Q: What surface does this minibinder cover on its target, a helix-turn-helix transcriptional regulator from Bacillales? Here are the sequences.

Target: MMNEYCDAVIKNSTRHLSPVVKKAVDYIHLHLDHSLSLNEIAAILHVNSSHLSRKFKQDMNMTIIDYINQRRVEEAKLYLQRGNISITEIAFMVGFNDLNYFTRVFKKFTSFTPSQYMKSEQDI

Starting binder: SEDEEADNAFLSRAVNNGPRVQPDPEEARGVMERFTANAFPDDPALQREVIAEILREFEALPPEERTLKAFVEIFRRVFKAAYPAYIRAQQ

Backbone model:
């Protein structure tokens, strides 16, 4: 608990991310359901992709791809909680083109498969 | 299932080979029909409307831009946009 609380406080204090990383985060949030790659984001921001990759991991403590996937998983949770659309279609809606990859990523970040998560969160 | 594997393969090619690859019309229709039927099972009118809009936007592109990547991007956008309307109709 103390370490998690300290981690949250540290992350809040790093809200002064380097400009390139802040721009990357803003771009990712606006285009989460589009095709996103390191090279594409670096090109949009007019920076070297290796520089972006290094700065992003330095400032965010995770790779840019992991960050994108984490945000997509968070959005997928919202659809899974409603239970009105199948898992395959949810994966597609949030930006995955491959259900098996979505399932692996979802389990990585939540410890549950999408099916397990949907069952544990729904009343009916 | 064999259909899910085929759909995943179709969509995955857009990421890997999209700029030069054009969608196969029969594969594309199959994917659209299965996705809309699975997502909106109680609203066949919405299923047809989503498919028609995807095709309308795709066919409006210049022929040189009618790539598999463009198709999947239109598909995702139109498909996702139908979700709020479907949810409202379920209430």
């Amino acid at each position: 608990m103390m370490n998690e609380y300290c981690d949250a406080v540290i992350k809040n204090s790093t809200r002064h991310l380097s400009p390139v990383v802040k721009k990357a985060v803003d771009y990712i949030h606006l285009h989460l359901d589009h095709s996103l790659s390191l090279n594409e984001i670096a090109a949009i921001l007019h920076v070297n992709s290796s520089h972006l990759s290094r700065k992003f991991k330095q400032d965010m403590n995770m790779t840019i791809i992991d960050y994108i996937n984490q945000r997509r998983v968070e959005e997928a949770k919202l659809y899974l909680q409603r239970g009105n659309i199948s898992i395959t279609e949810i994966a597609f809606m949030v930006g995955f083109n491959d259900l098996n990859y979505f399932t692996r990523v979802f389990k990585k970040f939540t410890s549950f498969t999408p099916s397990q998560y949907m069952k544990s969160e729904q009343d009916i | 299932s064999e259909d899910e594997e085929a759909d995943n393969a179709f969509l995955s090619r857009a990421v890997n080979n999209g700029p030069r690859v054009q969608p196969d019309p029969e594969e594309a229709r199959g994917v659209m029909e299965r996705f809309t039927a699975n997502a909106f099972p109680d609203d066949p009118a919405l299923q047809r409307e989503v498919i028609a809009e995807i095709l309308r936007e795709f066919e409006a592109l210049p022929p040189e831009e009618r790539t598999l990547k463009a198709f999947v991007e239109i598909f995702r956008r139109v498909f996702k946009a139908a979700y709020p309307a479907y949810i409202r109709a379920q209430q």

A: It covers a hydrophobic patch formed by the target's Ile85, Phe92 and Met93, bordered by acidic Asp33, Glu75 and Glu89 and a loop carrying Asn97. The binder meets it with helices 1, 2 and 4. Every structure here, and every gain, loss or neutral effect, is computed rather than measured.

Q: What happens with Q47R and P84L together?

A: This variant is expected to be a much stronger binder and becomes the parent sequence. In helix 4, Pro84 has no lasting target contact, whereas Leu84 rests against target Tyr79. Leucine offers more hydrophobic reach and suits a helix better. Position 47, in helix 3, makes no consistent contact as either residue, but the paired changes cannot be credited separately.

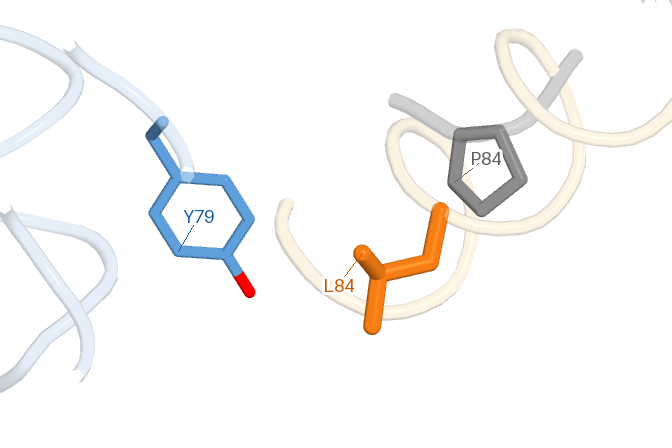
P84L beside target Tyr79, with the old side chain gray, the new one orange and the target blue. Each close-up shows one of several predicted models, with close polar atoms joined by dashes; the description keeps to bonds found in a majority of the models.

Q: What about V15D in helix 1?

A: It is predicted to be advantageous and joins the parent sequence. Val15 only leans on target Asn97, while Asp15 keeps that contact and adds a hydrogen bond. A carboxylate can accept a bond from asparagine's amide, which probably explains the gain.

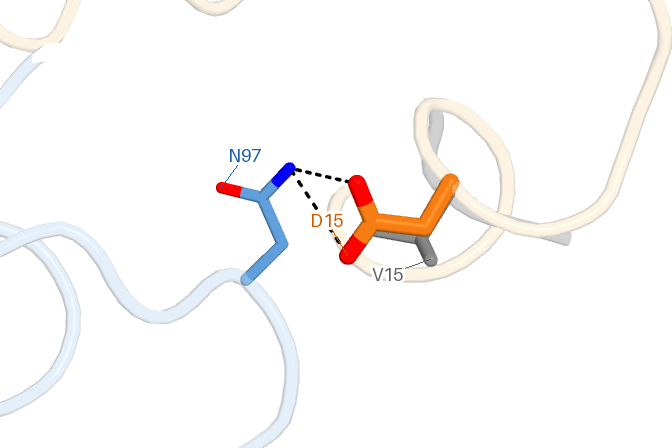
V15D with target Asn97.

Q: And A14Q with D15N?

A: A weaker binder is expected, so the parent sequence stays. Asn15 loses the hydrogen bond and merely grazes target Asn97 and Asp98, while position 14 remains marginal. Aspartate's charge may matter, although A14Q could contribute to the loss.

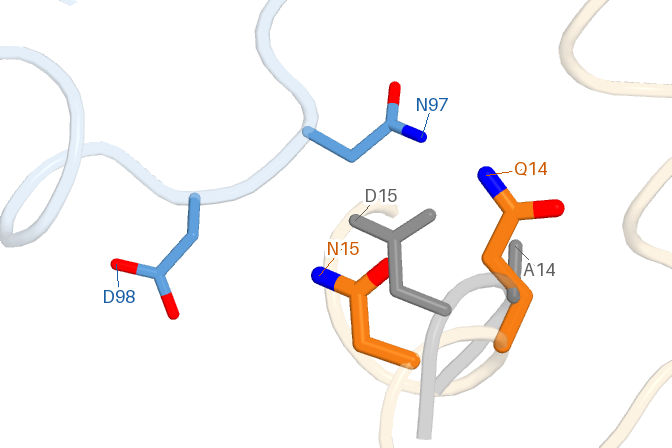
D15N and A14Q with target Asn97 and Asp98.

Q: How do D15L and E73W fare?

A: The pair is predicted to be severely damaging. Leu15 touches target Asn97 but cannot hydrogen-bond through its side chain. In helix 4, Glu73 bonds to the backbone of target Ser35, whereas Trp73 lies against target His34. Hydrophobic contact seems a poor substitute for these bonds, though either change could dominate.

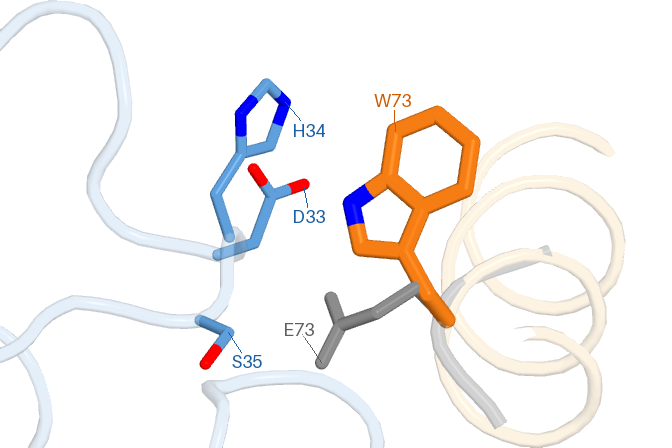
E73W with target Asp33, His34 and Ser35.

Q: What does E4T do?

A: This change is predicted to be tolerated, without earning a place in the parent sequence. Glu4, early in helix 1, skims target Thr88, and Thr4 skims both that residue and target Leu99. Such peripheral contacts probably contribute little.

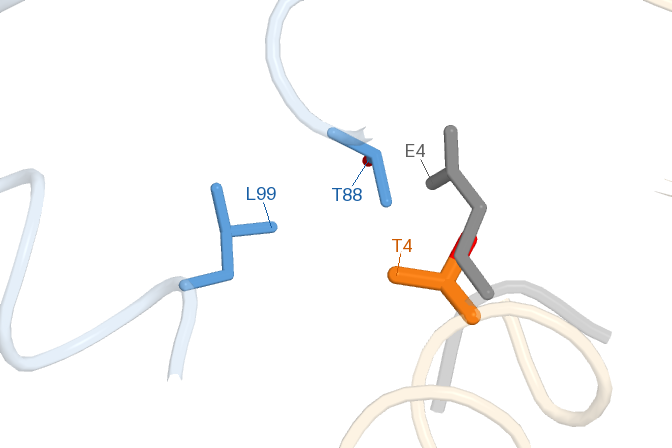
E4T with target Thr88 and Leu99.

Q: And R76L in helix 4?

A: The variant is expected to bind more weakly. Arg76 lies against target Asp33, Phe92, Met93 and Gly95, and hydrogen-bonds to Asn97 and the Phe92 backbone. Leu76 keeps only the packing on Phe92, and binder Ser12 loses its backbone bond to target Asn97. The site appears to need both arginine's length and its polar tip.

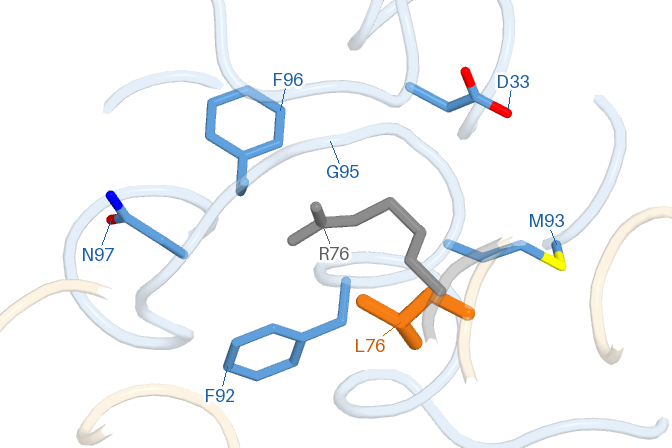
R76L with target Asp33, Phe92, Met93, Gly95, Phe96 and Asn97.

Q: What comes of L11M with R34Q?

A: A much weaker binder is expected. Met11, in helix 1, retains leucine's contact with target Phe92 and also reaches target Asn97. Position 34, in helix 2, hardly meets target Glu89 either way. Binder Phe35 and Phe79 lose some packing, and binder Asp7 approaches the like-charged Glu89. These shifts may contribute, but neither change is isolated.

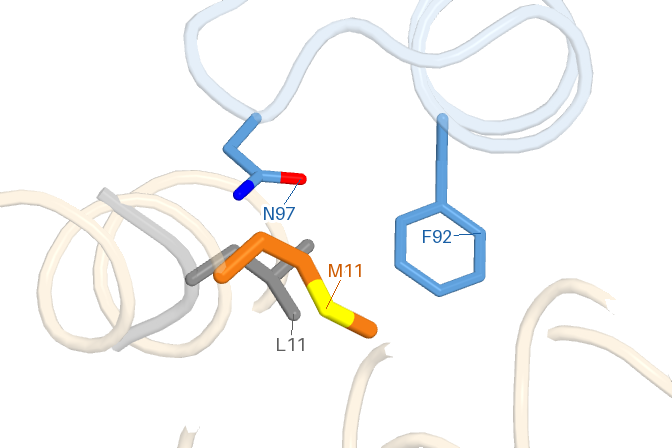
L11M with target Phe92 and Asn97.

Q: How about F79I in helix 4?

A: It is predicted to be damaging. Phe79 spans target Ile85, Glu89 and Met93, whereas Ile79 only brushes target Phe92 and Met93. Isoleucine is also hydrophobic, but seems too short to replace the broad ring.

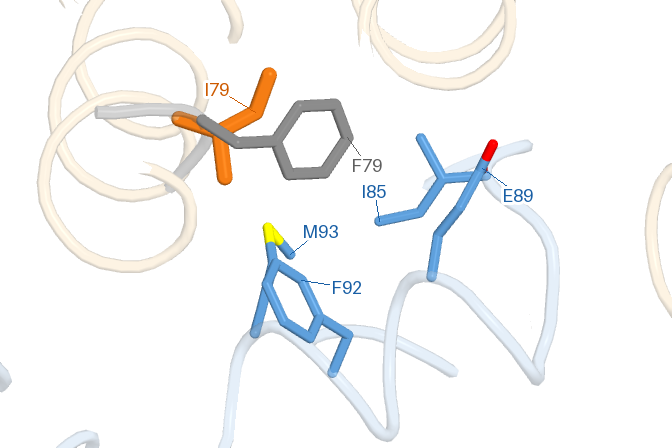
F79I with target Ile85, Glu89, Phe92 and Met93.

Q: And A39V combined with R76M?

A: Together they are predicted to be highly damaging. The complex has no reliable modelled arrangement, so the new contacts are unknown. Methionine lacks the polar tip of Arg76, and valine adds bulk in helix 2 where Ala39 grazes target Ile85. Either could matter.

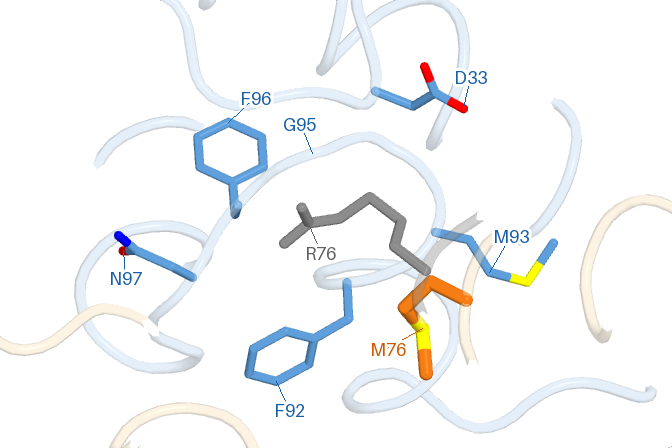
R76M with target Asp33, Phe92, Met93, Gly95, Phe96 and Asn97.

Q: What about R76S and Y83S?

A: This variant is expected to be a far weaker binder. Ser76 still touches target Phe92 and bonds to its backbone, but loses arginine's other partners. Further along helix 4, Ser83 keeps tyrosine's contact with target Met93 but loses target Ile85. Shrinking both side chains probably leaves the patch poorly covered.

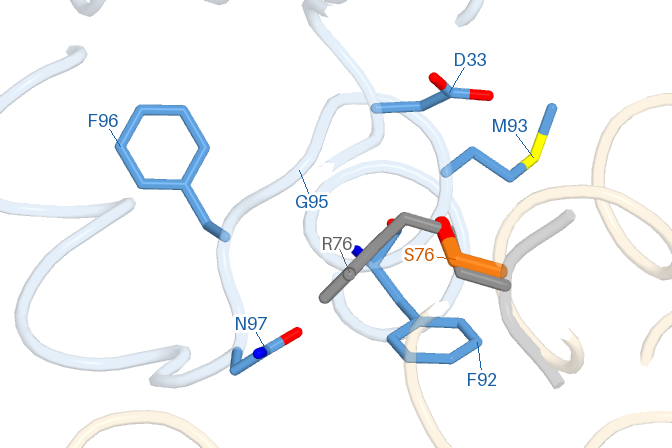
R76S with target Asp33, Phe92, Met93, Gly95, Phe96 and Asn97.

Q: What does R34Y do?

A: The change is predicted to be damaging. Both residues scarcely reach target Glu89, so direct contacts explain little. Arginine's positive charge may help near that glutamate from a distance. Binder Phe79 also loses contact with target Ile85.

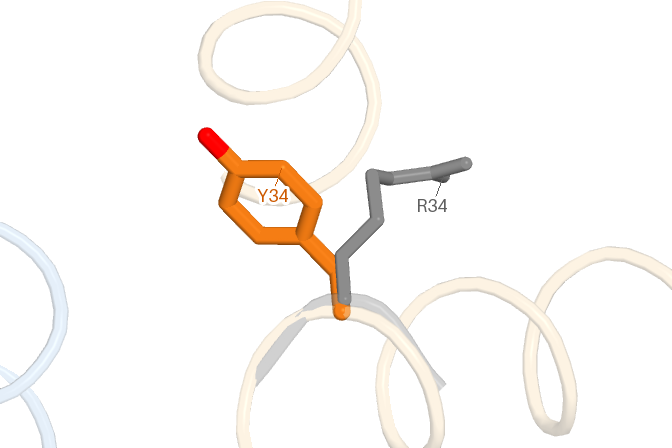
Close-up of R34Y.

Q: And N38Y, also in helix 2?

A: It is predicted to be tolerated, with no clear gain, and is not kept. Asn38 hydrogen-bonds to target Glu89, whereas Tyr38 spreads over target Asn84, Ile85, Ser86 and Glu89. Wider packing may offset the lost bond.

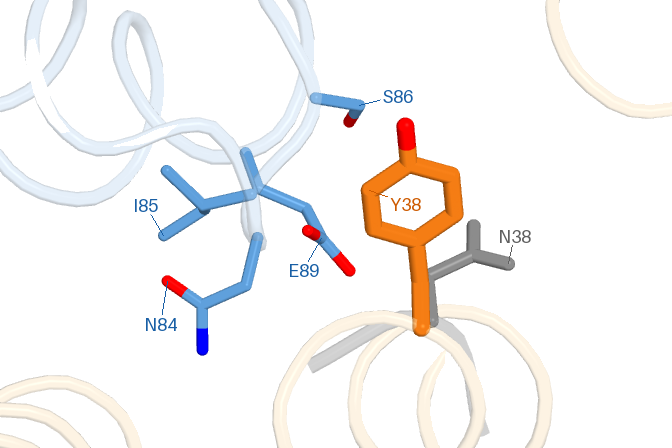
N38Y with target Asn84, Ile85, Ser86 and Glu89.

Q: How does L11K fare?

A: Weaker binding is expected. Lys11 retains contact with target Phe92 and extends to target Asn97, but binder Ser12 loses its backbone bond to that asparagine. New hydrogen bonds elsewhere apparently do not compensate. Compact leucine may fit beside the ring better than a long, flexible chain.

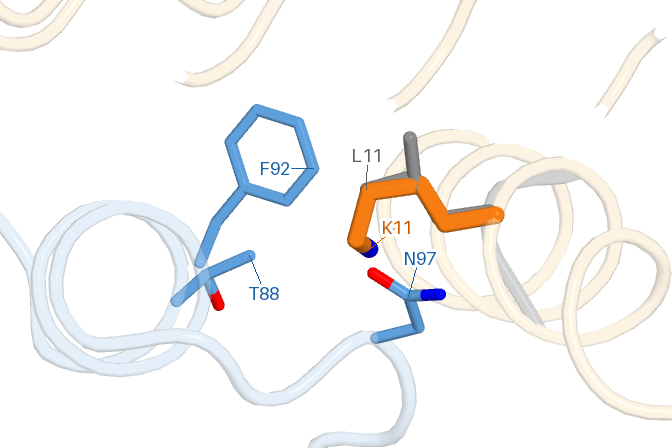
L11K with target Thr88, Phe92 and Asn97.

Q: What happens with K80S in helix 4?

A: This is predicted to be damaging. Lys80 forms salt bridges with target Asp33 and Glu75 while lying against target Met93. Ser80 loses both bridges and hardly reaches the methionine, suggesting a need for length and positive charge.

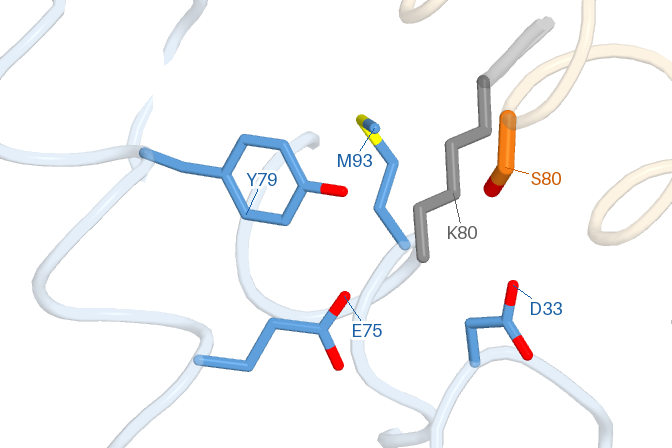
K80S with target Asp33, Glu75, Tyr79 and Met93.

Q: And K69R?

A: The swap is predicted to be tolerated, leaving the parent sequence unchanged. Lys69, in helix 4, just skims target Ser35, and Arg69 has no persistent contact. The charge is preserved, and there seems little to lose.

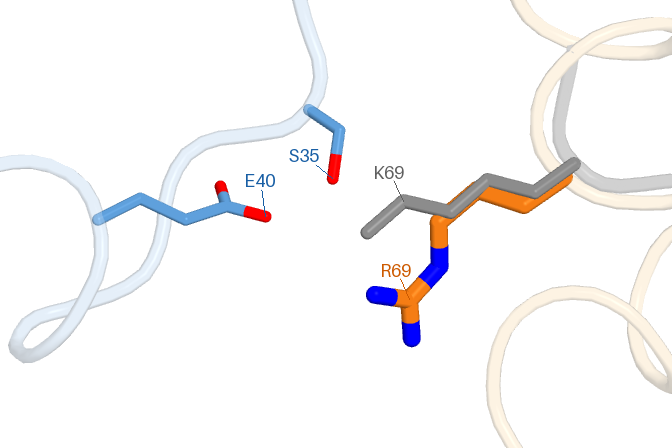
K69R with target Ser35 and Glu40.

Q: What about A14D with K80H?

A: The result is expected to be a much weaker binder. Asp14 loses alanine's faint contact with target Asn97. His80 hydrogen-bonds to target Asp33, Glu75, Tyr79 and the Met93 backbone, but the salt bridges disappear, and binder Phe79 loses target Ile85 and Glu89. Mostly neutral histidine may be a poor stand-in for lysine, though A14D could share responsibility.

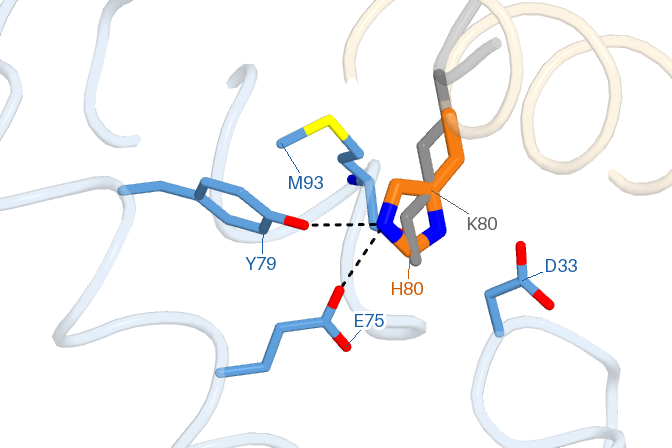
K80H with target Asp33, Glu75, Tyr79 and Met93.

Q: Which design is best overall?

A: The one carrying Q47R, P84L and V15D. It is expected to be a much stronger binder than the start, and its interface is modelled with confidence.

Final binder: SEDEEADNAFLSRADNNGPRVQPDPEEARGVMERFTANAFPDDPALRREVIAEILREFEALPPEERTLKAFVEIFRRVFKAAYLAYIRAQQ

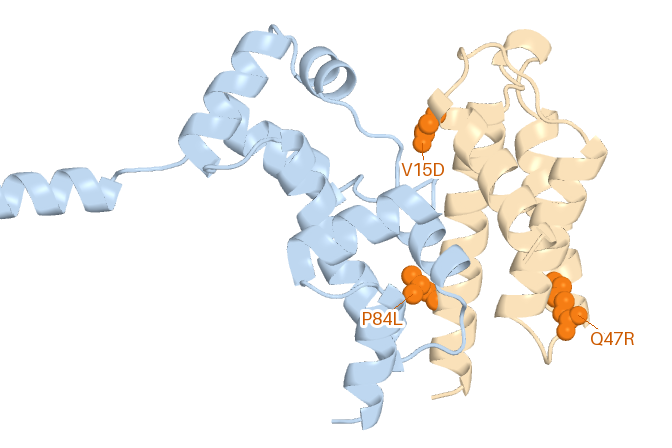
The final complex, with the target pale blue, the binder pale orange and side chains that differ from the start as orange spheres.

Q: What does this target want from a binder?

A: The predictions favor hydrophobic cover for the target's Ile85, Phe92 and Met93, supplied by binder Leu11, Phe35, Val72, Phe75, Phe79 and Tyr83, with Leu84 reaching target Tyr79. Around that core they favor specific polar partners: Arg76 for the target's Phe92 backbone and Asn97, Asp15 for that same asparagine, and Lys80 for target Asp33 and Glu75. Glu73 also bonds to the target's Ser35 backbone, though its contribution is not isolated.

Binder positions 4, 38 and 69 accept the substitutions tried. The predictions argue against shortening the side chains at 76, 79 or 80, putting lysine at 11, or replacing Arg34, even though it sits at the fringe.